# Shaping a nanobody against ribonuclease VapC

The starting design is a nanobody (VHH) modelled against a mostly helical face of the bacterial ribonuclease VapC. Every structure and every effect on binding described here comes from computation, not from experiment.

Target sequence: MKYMDASALVPLIVAEPGSRLAQAWLLEDDHVVTWAWTRTEITSAIERRAREGALTRRQRRTVLDRLRSFAAGWDEVIDVLSVRARANAVLARHPLRAADAGQLGAALLVNEQLSDPLVFLCLDQRLSDAAEREGLGVADTGD

Starting nanobody: QVQLQESGGGLVQAGGSLRLSCAASGNSLSDYVMGWYRQAPGKEREFVAAIFFGDTTYYADSVKGRFTISRDNAKNTVYLQMNSLKPEDTAVYYCASILGRYWGQGTQVTVSS

Predicted complex (target, then binder):
């Protein structure tokens, strides 16, 4: 089981830099956990690419269909208030954006129910460093 | 729900070729990451190949250069072309949707010396 944030999931749906790394992560262990807001963050990233002309109307529809199918296969943290409490605490300790704090807060909530550190996967080094400082596992650079 | 059915297995001599097919009923396979896995007698199931969105492919080191995964969206089917077969390729081959957690029933491939 691993937590994947939006930055780790977007490259699986839209071909871009980081796609190979994200694909390798998924093939290593496909038991993915994320949280309720992650799908909105991914939708935002897709719509931004469409507005910027990086996706045609047909490509946008295809990518949204892929997101629906992909999201059906992951587990989601839905306890938004518990996530919010942890996100607020994380913001006091680390220089993170609110969205990144939400991701980390959700991962910490899941990690509390585990014996071993939950692995937290993202493409943002600042968020990865914060996750490691919070006691989560992070990607090995050789993976 | 997606139901997956493998076919194309059989007995083949070493150095030979087989093409496995995985037909889906229900949802379109184009919306899933699809893969092939295999399990030899007395061994754990192992990854063979995967095909991602945009038809990017991955292969296990043991099959790289000999096996090719592909798909035909019109037939809602994923294929595994297996060339230069070796006795160690003998296994039950399973089609699966990666992350979606759908599995086929498997098809036996036996490679004789």
């Amino acid at each position: 089981m691993k937590y994947m944030d939006a930055s780790a999931l977007v490259p699986l749906i839209v071909a871009e830099p980081g796609s190979r790394l994200a694909q390798a992560w998924l093939l290593e262990d496909d038991h993915v956990v994320t949280w309720a807001w992650t799908r909105t963050e991914i939708t935002s990233a897709i719509e931004r690419r469409a507005r910027e002309g990086a996706l045609t109307r047909r490509q946008r529809r295809t990518v949204l269909d892929r997101l629906r199918s992909f999201a059906a296969g992951w587990d989601e943290v839905i306890d938004v208030l518990s996530v919010r409490a942890r996100a607020n605490a994380v913001l006091a300790r680390h220089p993170l954006r609110a969205a990144d704090a939400g991701q980390l807060g959700a991962a910490l909530l899941v990690n509390e129910q585990l014996s071993d550190p939950l692995v937290f996967l993202c493409l943002d080094q600042r968020l990865s460093d914060a996750a490691e400082r919070e006691g989560l596992g992070v990607a090995d650079t050789g993976d | 729900q997606v139901q997956l059915q493998e076919s194309g297995g059989g007995l083949v001599q070493a150095g030979g070729s087989l093409r496995l097919s995985c037909a889906a009923s229900g949802n379109s396979l184009s919306d899933y990451v699809m893969g092939w896995y295999r399990q030899a007698p007395g061994k754990e199931r192992e990854f063979v190949a995967a095909i991602f969105f945009g038809d990017t492919t991955y292969y296990a080191d043991s099959v790289k250069g000999r096996f090719t995964i592909s798909r035909d969206n019109a037939k809602n089917t994923v294929y595994l072309q297996m060339n230069s077969l070796k006795p160690e390729d003998t296994a039950v081959y399973y089609c699966a949707s990666i992350l979606g957690r759908y599995w086929g029933q498997g098809t036996q491939v036996t490679v004789s010396s």

Residues are numbered sequentially along each chain, not by an antibody scheme.

All three binding loops reach the target. In CDR1, the binder's Tyr32 rests on target Ser69, and its Val33 on target Phe70. In CDR2, Phe52 lies across target Leu12, Gln23, Leu26 and Leu27, while Phe53 meets target Leu12, Ile13, Arg66 and Phe70. The binder's Ala50, Tyr58 and framework Phe47 gather around target Leu27, with Tyr58 also touching target Gln23. In CDR3, Ile98 contacts target Leu26, and Leu99 sits among target Leu26, Asp30, Val32, Phe70 and Gly73, making a backbone hydrogen bond to that aspartate.

Each candidate is compared with the parent sequence, meaning the best design at that point.

## CDR1 and the CDR2 aromatics

In your opinion, does Asp31Asn push the binder's affinity up or down? Neither direction, according to the prediction, so the parent sequence stays as it is.

The binder's Asp31, in CDR1, only grazes target Asp65, Arg66 and Ser69. Asparagine has nearly the same shape without the negative charge, and it settles against target Asp65. Removing a charge beside both an acidic and a basic residue may give up about as much attraction as it relieves repulsion.

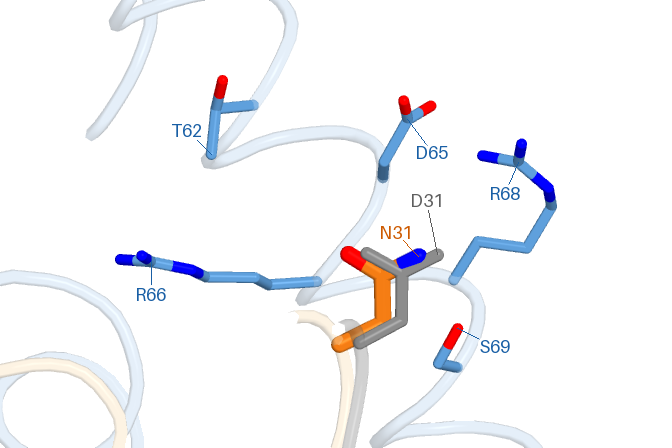
Asp31Asn is shown with the old side chain in gray, the new one in orange, and target Thr62, Asp65, Arg66, Arg68 and Ser69 in blue. Only one of the repeated predictions is pictured each time, with dashes for its possible hydrogen bonds; the text follows the consensus of the predictions, so the two can differ.

Would you estimate that Phe52Leu improves, impairs or maintains binding? It is predicted to impair it severely, and Phe52 stays.

In the parent sequence, this CDR2 ring spans target Leu12, Gln23, Leu26 and Leu27, a largely nonpolar helical patch. With leucine, no reliable bound arrangement emerges, so there are no new contacts to compare. Leucine is also hydrophobic, which suggests that the patch needs the reach and flat surface of the ring as well.

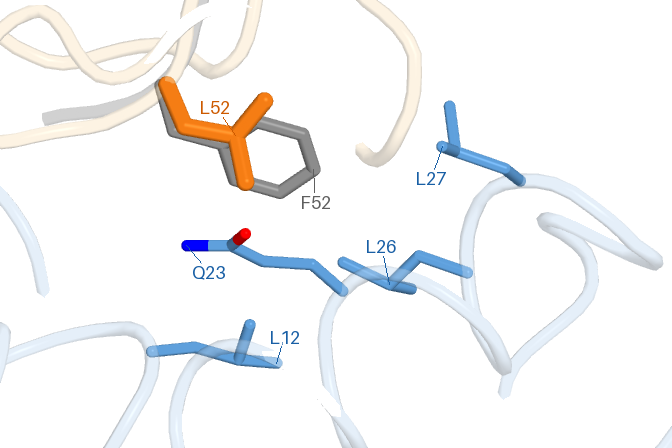
Phe52Leu is shown with target Leu12, Gln23, Leu26 and Leu27.

How does Val33Ile alter the interaction between binder and target? The modelled interaction is enhanced, and this candidate becomes the parent sequence.

Both side chains lean on target Phe70 from CDR1, but isoleucine has an extra carbon that may fill the space more snugly. Contacts also appear elsewhere: the binder's Thr57 makes a backbone hydrogen bond to target Arg20, its Tyr58 reaches target Ala24, and its Ile98 reaches target Leu27. Part of the benefit may therefore come from a small shift in how the whole nanobody sits.

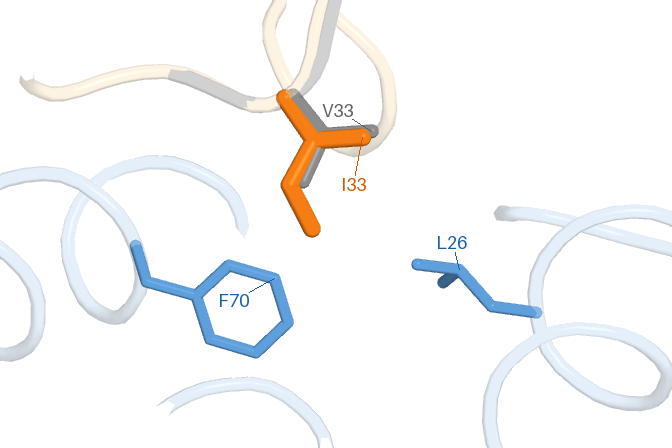
Val33Ile is shown beside target Leu26 and Phe70.

Is the Tyr32Lys candidate worth pursuing for binding? Not for binding, which is predicted to be about unchanged, so Tyr32 is retained.

The binder's tyrosine lies against target Ser69, whereas lysine only brushes it. Meanwhile, the binder's Asp31 gains a backbone hydrogen bond to that serine, and its Tyr58 picks up target Gln23. These gains may offset the loss of the ring.

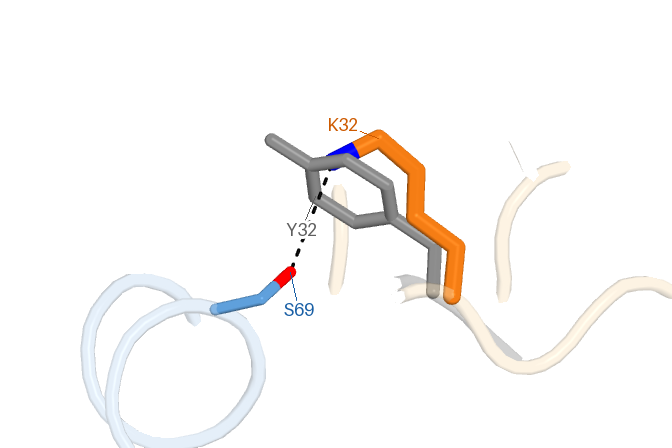
Tyr32Lys is shown next to target Ser69.

Is there any need to worry about what Phe53Gly does to binding? Yes, binding is predicted to worsen greatly, and the substitution is dropped.

In the current parent sequence, this CDR2 phenylalanine presses against target Ile13 and Arg66. The glycine candidate cannot be placed on the target with confidence. Glycine removes the entire side chain and makes the backbone more flexible, so it probably leaves a gap and may also loosen the loop.

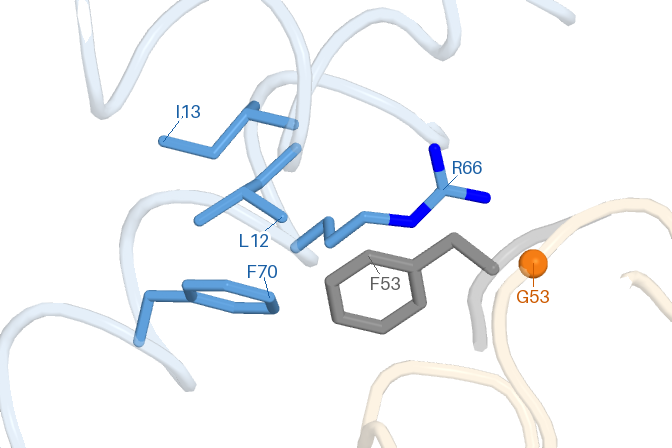
Phe53Gly is shown with target Leu12, Ile13, Arg66 and Phe70.

Which way do you think Ile33Lys moves affinity, up or down? Down, and by a long way in the prediction, so Ile33 remains.

The binder's isoleucine gives target Phe70 a compact, nonpolar partner. With lysine, the modelling finds no convincing complex. Since valine and isoleucine are both accommodated here, the likely difficulty is burying a long, charged side chain in a hydrophobic spot.

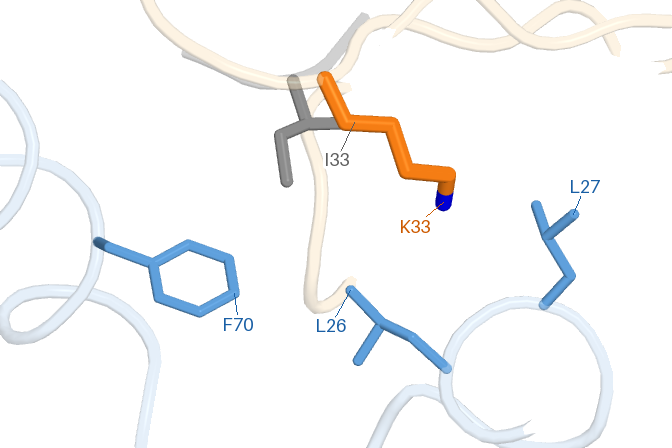
Ile33Lys is shown with target Leu26, Leu27 and Phe70.

What is your estimate for Tyr58Gln: is binding improved, impaired or maintained? It is expected to be badly impaired, and the parent sequence stands.

The binder's Tyr58, in CDR2, lies along target Arg20, Ala24 and Leu27, which occupy successive turns of a helix. The glutamine candidate has no dependable binding geometry. Glutamine can form hydrogen bonds, as tyrosine can, so the missing ingredient is probably the broad aromatic surface.

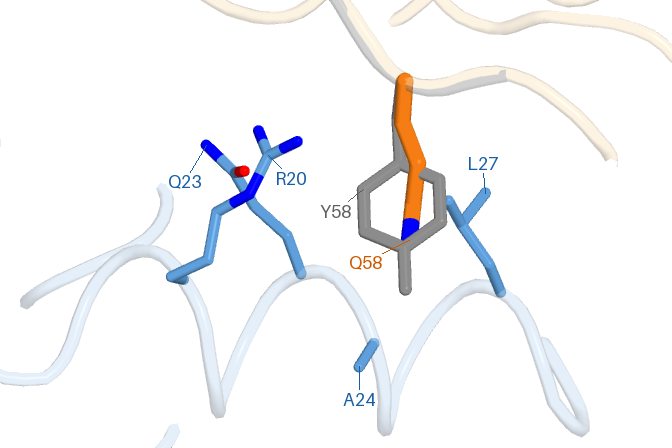
Tyr58Gln is laid onto the pose of the parent sequence, with target Arg20, Gln23, Ala24 and Leu27.

## The CDR3 loop

What does Leu99Ile do to the interaction with the target? It leaves the computed strength essentially unaltered, and Leu99 is kept.

The binder's leucine contacts target Leu26, Val32, Phe70 and Gly73, with a backbone hydrogen bond to target Asp30. Isoleucine keeps target Val32, Phe70 and Gly73 and adds target Trp74, but loses target Leu26 and the hydrogen bond. The binder's Tyr58 also gains target Gln23. This looks like an even trade between hydrophobic side chains of equal size but different branching.

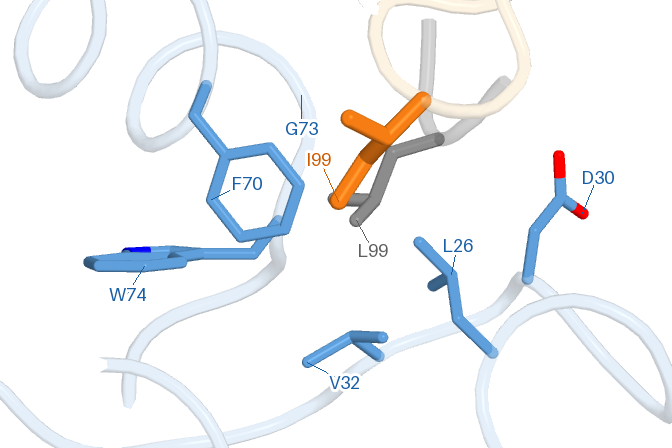
Leu99Ile is shown among target Leu26, Asp30, Val32, Phe70, Gly73 and Trp74.

Does Ile98Val merit following up for binding? Not on that ground, since predicted binding is about the same, and Ile98 stays.

Although a carbon shorter, valine touches target Leu26 and Leu27 just as isoleucine does. A smaller branched, nonpolar side chain appears sufficient for these leucines.

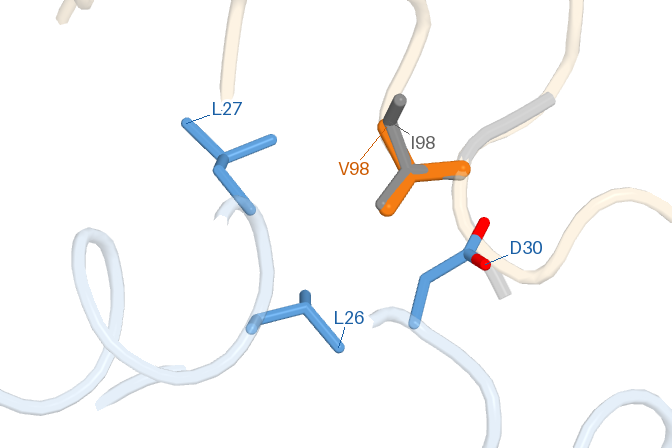
Ile98Val is shown with target Leu26, Leu27 and Asp30.

Is there any need to worry about what Gly100Asn does to binding? No, it is predicted to enhance binding greatly, and it joins Val33Ile in the parent sequence.

The binder's Gly100 has no lasting contact with the target. Asparagine supplies an amide that hydrogen-bonds to the backbone of target Ser69. Nearby, the binder's Ile98 now meets target Asp30, and its Arg101 hydrogen-bonds to the backbone of that aspartate. A plausible reading is that these polar links fasten CDR3 to separate stretches of the target around its hydrophobic contacts.

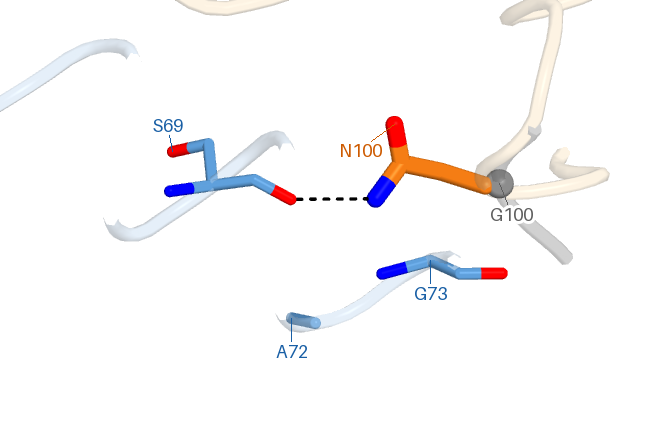
Gly100Asn is shown with target Ser69, Ala72 and Gly73.

## The hydrophobic patch under CDR2 and CDR3

Would you say Phe53Asn raises or lowers affinity? It lowers the predicted affinity sharply and is not carried forward.

The binder's Phe53 now covers target Ile13, Arg66 and Phe70, and asparagine loses the Ile13 contact while keeping the others. Elsewhere, the binder's Phe52 leaves target Leu12, its Ile98 leaves target Leu27, and its Thr57 loses the hydrogen bond to target Arg20. The binder's Tyr58 gains packing and a hydrogen bond with target Gln23, evidently too little to compensate. Together with the glycine result, this suggests that a large nonpolar group at position 53 helps seat the wider interface.

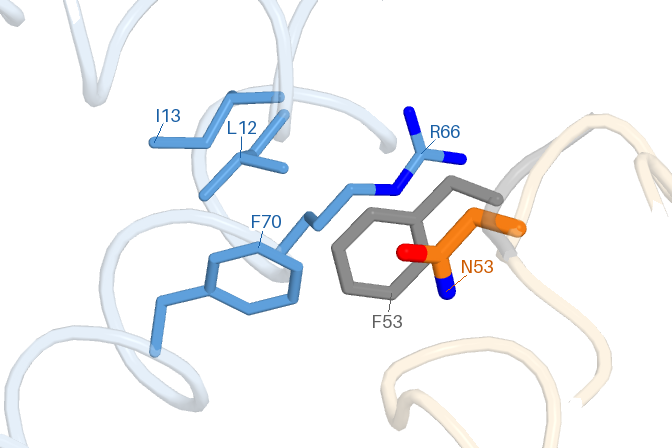
Phe53Asn is shown with target Leu12, Ile13, Arg66 and Phe70.

Do you expect Ile98Lys to improve, impair or maintain binding? The prediction is a heavy impairment, so the parent sequence keeps Ile98.

The binder's isoleucine contacts target Leu26, Leu27 and Asp30, while lysine merely skims Asp30. The binder also loses packing from Ala50 to target Leu27 and from Phe52 to target Leu12, along with the Thr57 hydrogen bond to target Arg20. In exchange, its Phe53 reaches target Val14, and its Tyr58 touches and hydrogen-bonds to target Gln23. Given that valine is tolerated, nonpolar contact with the leucines seems to matter more than offering the aspartate an opposite charge.

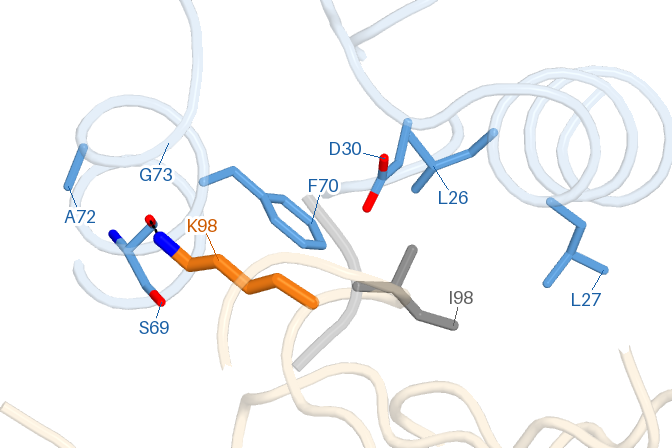
Ile98Lys is shown with target residues including Leu26, Leu27, Asp30 and Phe70.

## Around target Gln23 and Ser69

How does Tyr58Trp change the interaction with VapC? The computed interaction is stronger, and the substitution enters the parent sequence alongside Val33Ile + Gly100Asn.

Tryptophan retains the tyrosine's contacts with target Arg20, Ala24 and Leu27, and adds both packing and a hydrogen bond with target Gln23. The binder's Thr56 also comes against that glutamine, although its Ile98 loses target Leu27. The larger ring system probably covers more of the helix while offering its NH as a hydrogen-bond donor. The poor showing of glutamine at position 58 fits the same preference for aromatic surface.

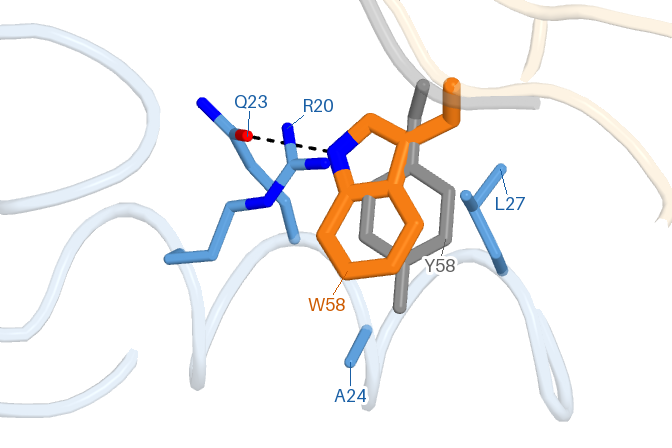
Tyr58Trp is shown with target Arg20, Gln23, Ala24 and Leu27.

Is Tyr32Asn worth taking further for binding? No, it is predicted to bind far worse, and Tyr32 stays.

Asparagine scarcely reaches target Ser69, on which the tyrosine rests. The binder's Ile33 also loses target Phe70, its Thr56 loses target Gln23, and its Leu99 loses target Leu26. The weakened serine contact alone does not explain the result, because lysine weakens it too, without penalty, in an earlier parent sequence. A longer side chain may help support the neighboring packing, or the different backgrounds may matter.

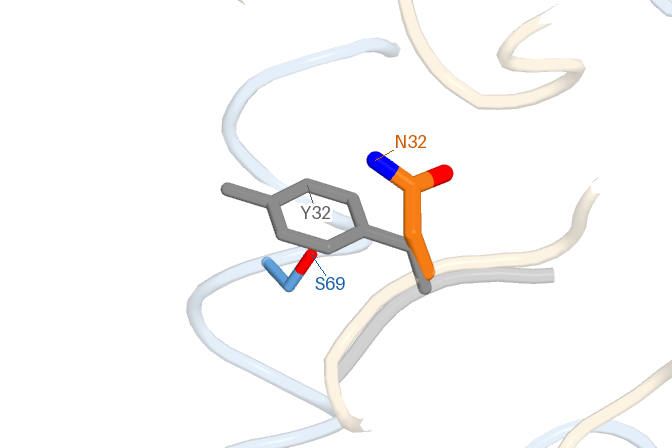
Tyr32Asn is shown next to target Ser69.

Is there any need to worry about what Thr56Ala does to binding? No, it seems to leave predicted binding alone, and the parent sequence is unchanged.

The binder's Thr56, in CDR2, sits against target Gln23, which the shorter alanine hardly touches. That contact appears to contribute little, perhaps because the binder's Trp58 already engages the same glutamine.

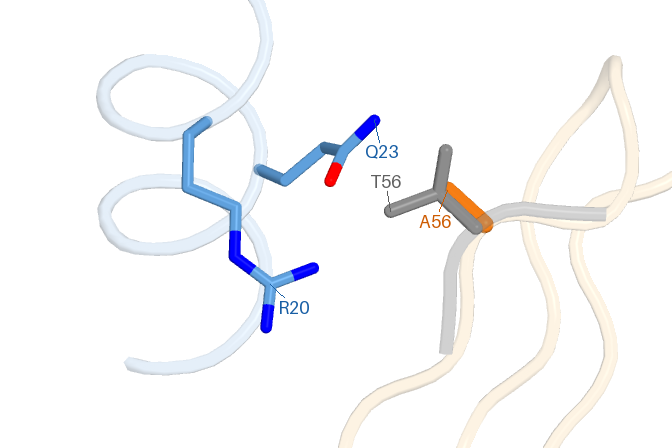
Thr56Ala is shown with target Arg20 and Gln23.

## The whole interface

The best design overall is Val33Ile + Tyr58Trp + Gly100Asn. It is predicted to bind far better than the starting nanobody, and its interface is modelled with confidence.

Final sequence: QVQLQESGGGLVQAGGSLRLSCAASGNSLSDYIMGWYRQAPGKEREFVAAIFFGDTTWYADSVKGRFTISRDNAKNTVYLQMNSLKPEDTAVYYCASILNRYWGQGTQVTVSS

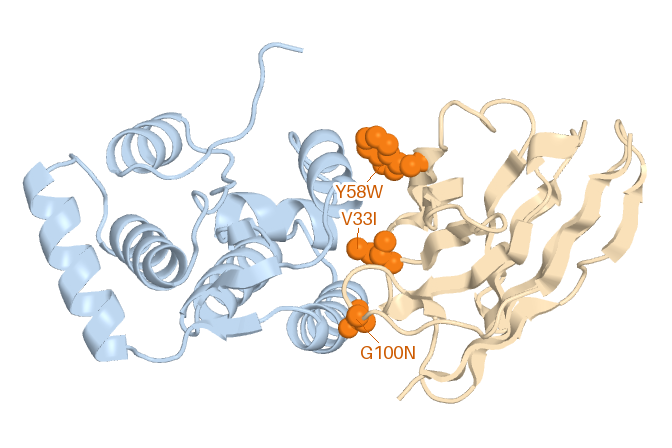
The final complex is shown with the target in pale blue, the binder in pale orange, and the side chains of Val33Ile + Tyr58Trp + Gly100Asn as orange spheres.

The predictions favor a binder that covers the nonpolar surface around target Leu12, Leu26, Leu27 and Phe70. CDR2 does best with aromatic side chains: phenylalanine at 52 and 53, and tryptophan at 58, where it can also hydrogen-bond to target Gln23. Branched hydrophobic residues suit the rest of this patch, with isoleucine preferred at binder position 33, isoleucine or valine at 98, and leucine or isoleucine at 99. Beside them, asparagine is favored at binder position 100, where it reaches the backbone of target Ser69.

Binder positions 31 and 56 tolerate the modest substitutions tried. Position 32 calls for more care, and keeping tyrosine is the safest choice. The predictions argue against asparagine at 32, against replacing the rings at 52, 53 or 58 with smaller nonaromatic side chains, and against putting lysine into the hydrophobic contacts at 33 or 98.